# Mutating a minibinder against a TfoX N-terminal domain protein

The target is a TfoX N-terminal domain-containing protein from Actinomycetes.

Target sequence: MVFDDQLAARVREALADQSGVTEKRMFGGLAWLVHGHMAVVALNGGGLMVRVARADHEMMLAEPGTATMVMRSRPLRGWITVAEQACATRSDLVTWVRRGLTYALTLPGR

Starting binder, 65 residues: MSEEERKERAVAKFRKIFDAWRAKHPEVYTDEFLREGVKGLRDGIEFEDVALLLANKLQAWRAAQ

The predicted pose of the binder on its target:
């Protein structure tokens, strides 16, 4: 299973005006790095993983179709998974991509 | 420590961890994924980001069972 090409195209469009964006394909997913910081990932099972400020994490979980990313049984505060349905519309997708972009832009460049 | 030394330390750590994960889930953690992760680290992707993407691969595999 690999990432959805149509989802990837939608994310690229949402990031089209941003400089410093690179794409890296890894493990069936596609990650967008903004000035060297991983901000958004199109997941190989569908949907997105989005980096947000740790302080905003619990507020983001109030949004429908969201969950905390878990790594080896440990929740990762600052990484939100967004179900495919929760970013199905253009408006919802743009909102989530911009959240990841906005946070990444607060970090010192690499 | 130099940029190249930092990258190679990350690669060494990744190989060790990957082998431990592969021992538990050989059907998921292929040689291709090992090479892919090593390449990512040498291209400057942070260890934690590579590890996160790899963990997501396992999670997606389990959901498909």
């Amino acid at each position: 299973m690999v990432f959805d090409d149509q989802l990837a195209a939608r994310v690229r469009e949402a990031l089209a005006d941003q400089s410093g964006v690179t794409e890296k394909r890894m493990f069936g997913g596609l990650a967008w790095l903004v000035h060297g910081h991983m901000a958004v990932v199109a997941l190989n099972g569908g949907g997105l993983m989005v980096r947000v400020a740790r302080a905003d994490h619990e507020m983001m979980l109030a949004e429908p179709g969201t969950a905390t990313m878990v790594m080896r049984s440990r929740p990762l505060r600052g990484w939100i998974t967004v179900a495919e349905q929760a970013c199905a519309t253009r408006s919802d997708l743009v909102t989530w991509v911009r959240r990841g972009l906005t946070y990444a832009l607060t970090l010192p460049g690499r | 420590m130099s940029e190249e030394e930092r990258k190679e330390r990350a690669v060494a750590k990744f190989r060790k961890i990957f082998d431990a994960w592969r021992a538990k889930h050989p059907e998921v953690y292929t040689d291709e994924f090992l090479r892919e992760g090593v390449k990512g680290l040498r291209d400057g992707i942070e260890f934690e980001d590579v590890a996160l993407l790899l963990a997501n691969k396992l999670q997606a595999w389990r959901a498909a069972q």

The target's site spans strands and loops, with hydrophobic residues such as M26, F27, M38, M69 and W79, and the positively charged K24, R72 and R110. All structures and binding effects here are predicted; none are measured. Each design adds one binder mutation to the best design so far and is compared with it.

## I45V

Q: Is I45V predicted to compromise recognition of the target?

A: No, predicted recognition improves. Shortened by one carbon, this loop residue shifts its contact from target K24 to M26, while binder V50 leaves that methionine. The exchange does not clearly explain the gain. I45V is carried forward.

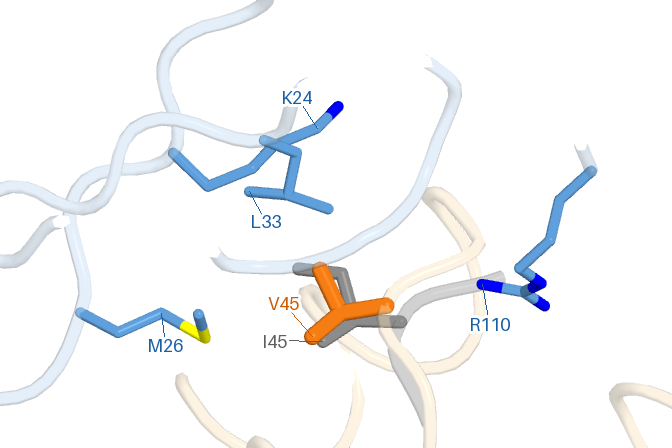
I45V beside target K24, M26, L33 and R110, with the old side chain gray, the new one orange and target residues blue. Each close-up shows one of several predicted models, with close polar atoms joined by dashes; some don't hold up in repeat predictions, and the text doesn't count them.

## F33D

Q: Does the F33D design gain or lose predicted affinity?

A: It gains predicted affinity. Both side chains at this helix 2 position touch target F27, and binder W21 now reaches target R72. Negative charge may suit a site bearing several positive residues. F33D is kept.

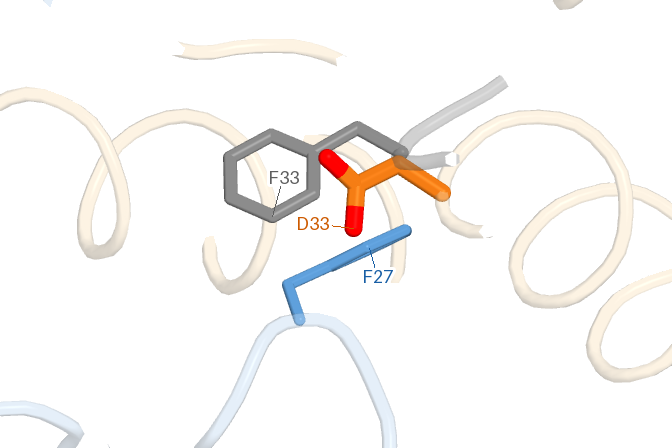
F33D beside target F27.

## L52F

Q: What does L52F do to modelled affinity?

A: It leaves it about unchanged. On helix 3, leucine meets target M49, M69, M71, L76 and W79. Phenylalanine loses M71 and L76 but presumably supplies enough hydrophobic surface to compensate. Leucine stays.

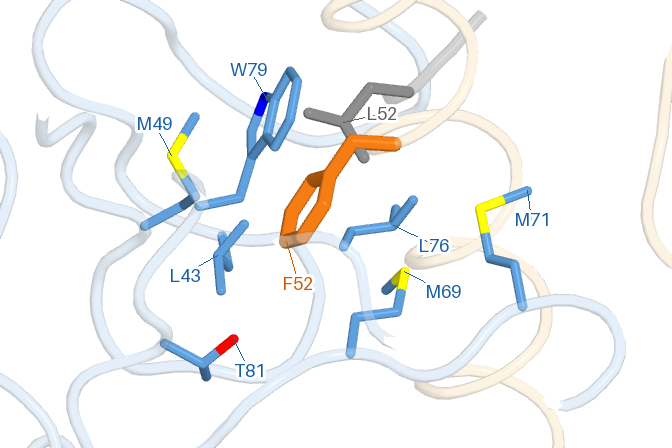
L52F among target M49, M69, M71, L76 and W79.

## G37L

Q: Is G37L predicted to improve on the best design so far?

A: No, it is a step backward. Glycine in helix 2 only grazes target F27, whereas leucine rests against it. Binder E36 and V45 lose target M26, suggesting that the added bulk displaces neighbouring contacts.

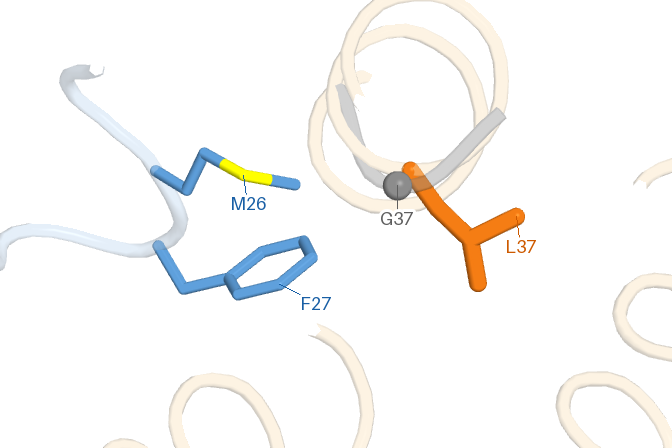
G37L near target M26 and F27.

## N56Y

Q: Could N56Y cost the binder some of its grip?

A: Yes, the predicted grip loosens. Asparagine on helix 3 hydrogen-bonds to the backbone of target N44. Tyrosine keeps target M69 and adds L43, but that packing apparently cannot replace the lost bond.

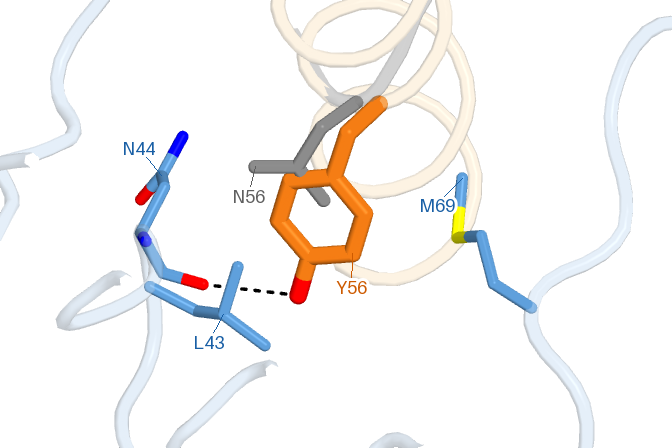
N56Y beside target L43, N44 and M69.

## K24A

Q: Does the binder mutation K24A compromise recognition?

A: No, predicted recognition is essentially unaffected. The helix 1 lysine lies near target R72, another positive charge, while alanine makes no lasting contact. Any repulsion relieved seems minor, and lysine stays.

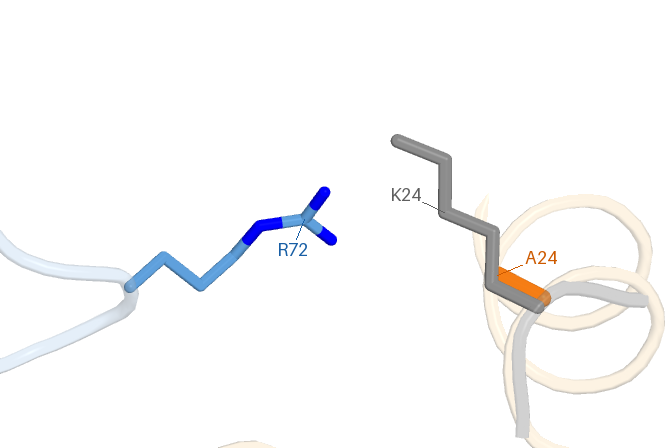
Binder K24A near target R72.

## V45L

Q: Does the V45L design gain or lose affinity?

A: Neither; computed affinity is roughly conserved. Leucine keeps target K24 and trades target M26 for L33. Since its isomer isoleucine fares worse than valine, shape may matter more than size in this loop. Valine stays.

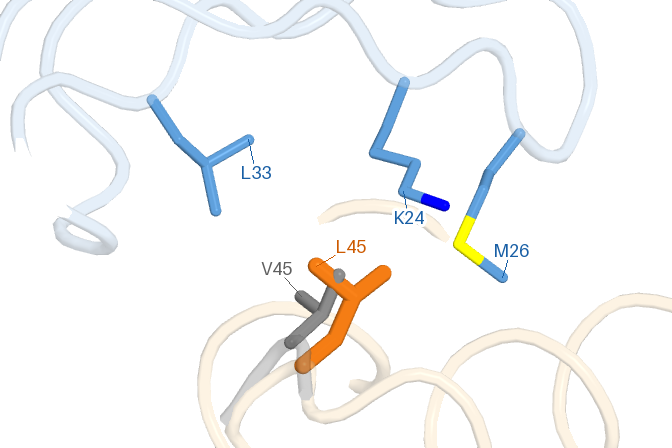
V45L beside target K24, M26 and L33.

## L52A

Q: What does L52A do to affinity for the target?

A: It lowers predicted affinity. Of leucine's five target partners, alanine retains only W79. A lone methyl group probably leaves too much of this hydrophobic patch uncovered.

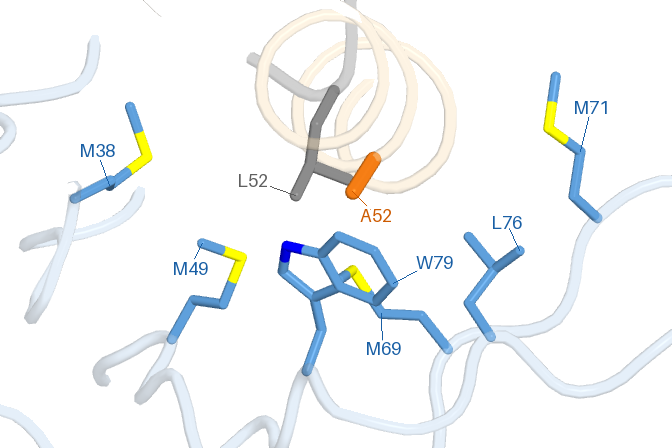
L52A among target M49, M69, M71, L76 and W79.

## D33L

Q: Is D33L expected to be an improvement?

A: No, it is a large step backward. Leucine still touches target F27, but binder D43 loses its salt bridge to target K24, and binder N56 its bond to target N44. Aspartate may help maintain a placement that supports these polar contacts.

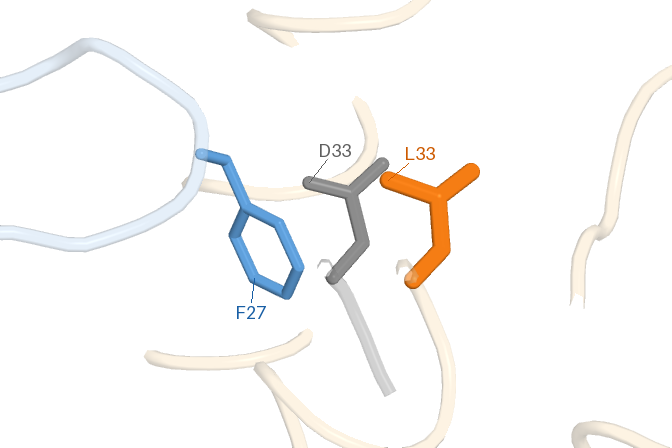
D33L beside target F27.

## G44W

Q: Could G44W loosen the binder's grip?

A: Yes, the modelled grip loosens sharply. This loop glycine hydrogen-bonds through its backbone to target R110, whereas tryptophan finds no stable partner. Glycine permits backbone angles that other residues resist, and the loop may need them.

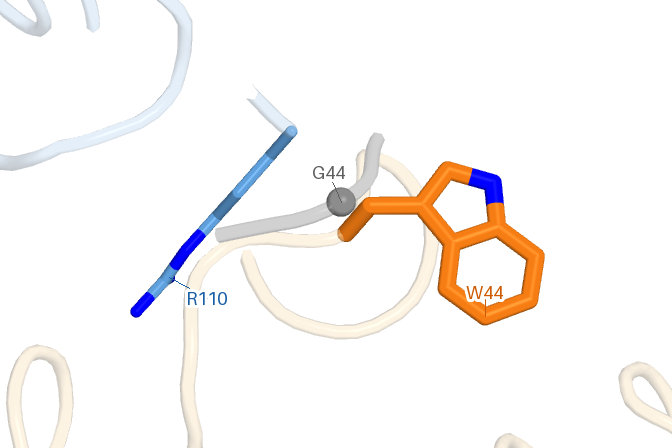
G44W near target R110.

## E46D

Q: Does E46D compromise recognition of the target?

A: No, computed recognition is about the same. The shorter loop residue stops packing against target R110 but keeps the salt bridge, suggesting that charge matters more than length. Glutamate stays.

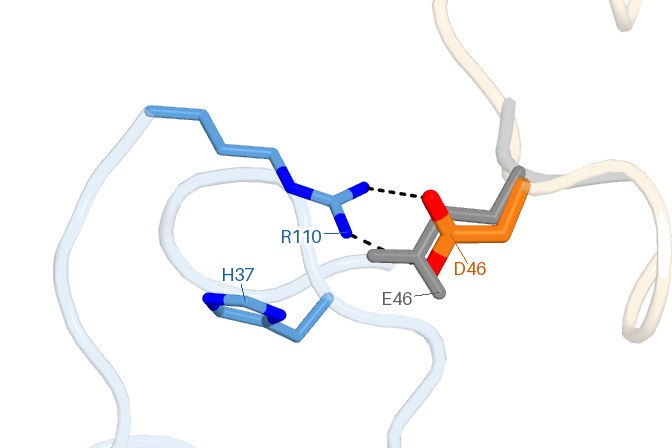
E46D near target H37 and R110.

## D43A

Q: Is affinity gained or lost with D43A?

A: Neither; predicted affinity holds about level. Aspartate on helix 2 forms a salt bridge with target K24, which alanine hardly reaches. Water competes for charged groups, so this bridge may bring little net benefit. Aspartate stays.

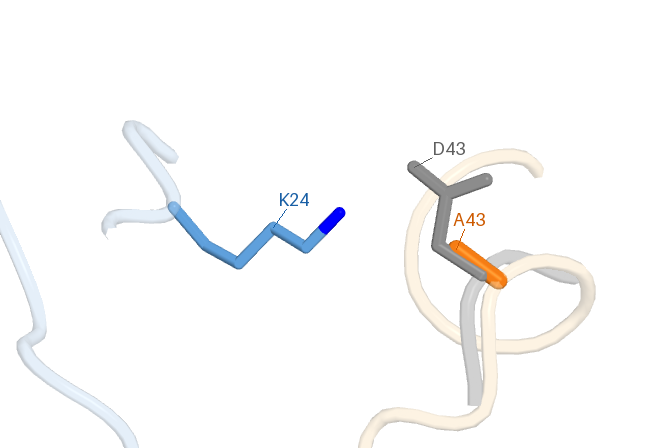
D43A beside target K24.

## D33K

Q: How does D33K affect affinity?

A: It greatly lowers predicted affinity. Contact with target F27 persists, but binder W21 loses target R72 and binder D43 loses its bridge to target K24. Reversing the charge plausibly works against the site's positive residues.

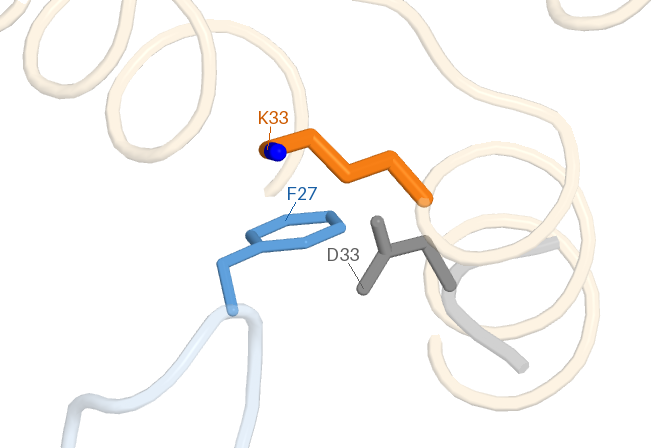
D33K beside target F27.

## N56W

Q: Is N56W predicted to improve on the best design so far?

A: No, it falls far behind. Like tyrosine, tryptophan lies against target L43 and M69 and forfeits the backbone bond to N44. Binder A60 also loses target N44. Both designs suggest that a compact hydrogen-bonding group fits better than a ring.

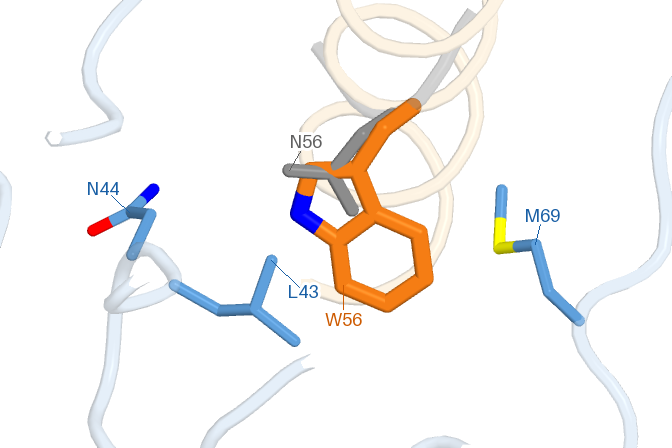
N56W beside target L43, N44 and M69.

## L53P

Q: Could L53P cost the binder some grip?

A: Yes, the expected grip is far weaker. Leucine nestles against target M26, F27, M38 and V41; with proline, no bound arrangement is reliably predicted. Proline lacks the backbone NH that a helix uses, so it may distort helix 3 as well as remove packing.

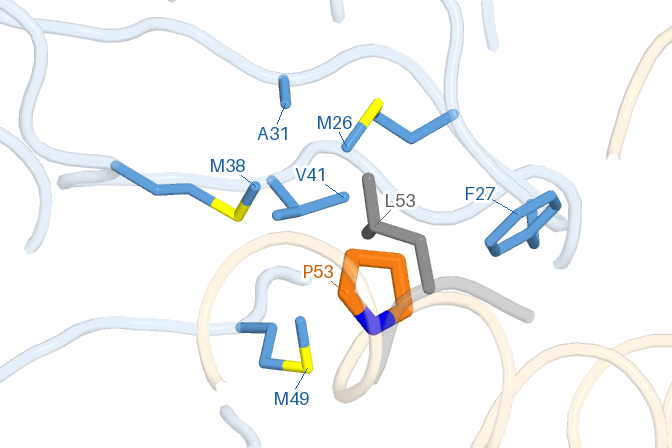
L53P among target M26, F27, M38 and V41.

## L52Y

Q: Does L52Y compromise recognition?

A: Yes, predicted recognition is severely compromised. Tyrosine keeps target M71, L76 and W79 but loses M49 and M69. Because phenylalanine is tolerated, the likely problem is the added hydroxyl, which is costly to bury among hydrophobic residues.

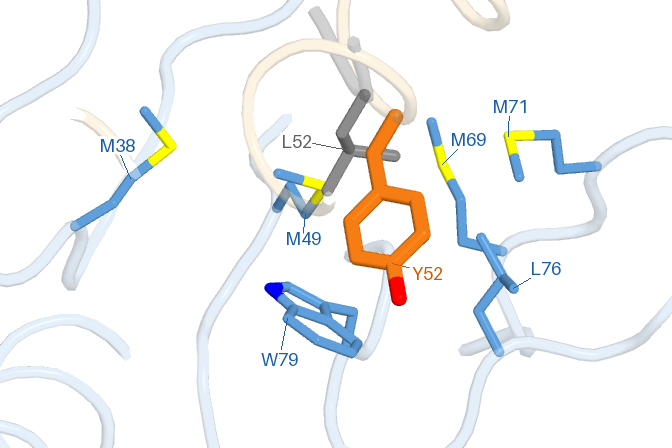
L52Y among target M49, M69, M71, L76 and W79.

## D33R

Q: Does the D33R design gain or lose affinity?

A: It loses a great deal of predicted affinity. Arginine still touches target F27, and the binder sheds the same contacts with target K24, M26 and R72 as it does with lysine. This strengthens the inference that position 33 prefers negative charge.

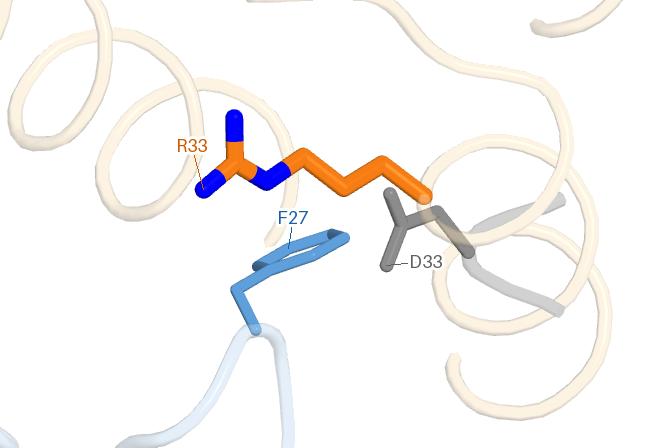
D33R beside target F27.

## L54M

Q: What does L54M do to affinity?

A: It raises predicted affinity. This helix 3 position keeps its contact with target F27, and binder F14, F18 and Y29 now join it. Flexible, unbranched methionine may let the target's ring settle among those aromatic residues. L54M is kept.

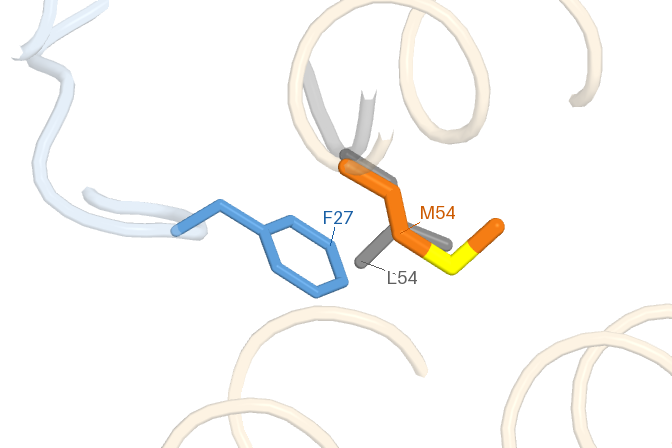
L54M beside target F27.

## I45V, F33D and L54M together

The best design overall carries these three mutations. It is predicted to bind far better than the start, with a confidently modelled interface.

Final sequence: MSEEERKERAVAKFRKIFDAWRAKHPEVYTDEDLREGVKGLRDGVEFEDVALLMANKLQAWRAAQ

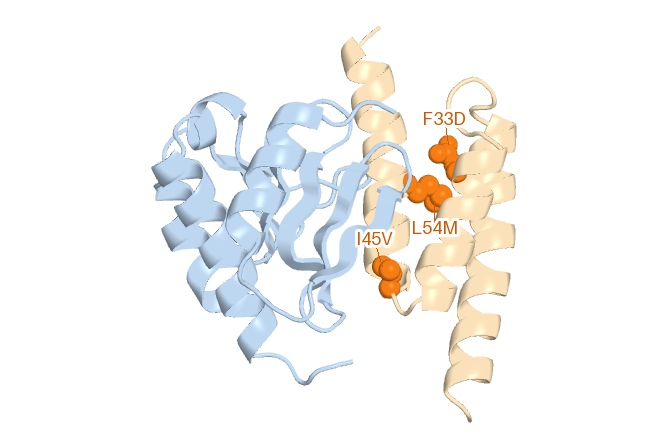
The final complex, with the target pale blue, the binder pale orange and the side chains changed by I45V, F33D and L54M as orange spheres.

## What this target wants from a binder

The predictions favor an interface carried by helix 3. Binder L53 and M54 meet target F27, joined by aromatic residues from elsewhere in the binder. Position 52 needs a sizeable nonpolar side chain, leucine or phenylalanine, for the patch around target W79. At 56, they favor asparagine bonded to the target backbone.

Outside that helix, they favor aspartate at binder position 33, valine or leucine at 45, and glycine at 37 and 44. Either acidic residue serves at 46, while the charges at 24 and 43 each appear dispensable.

They argue against hydrophobic or positive residues at 33, bulk at 37 and 44, alanine or tyrosine at 52, proline at 53, and large aromatic rings at 56.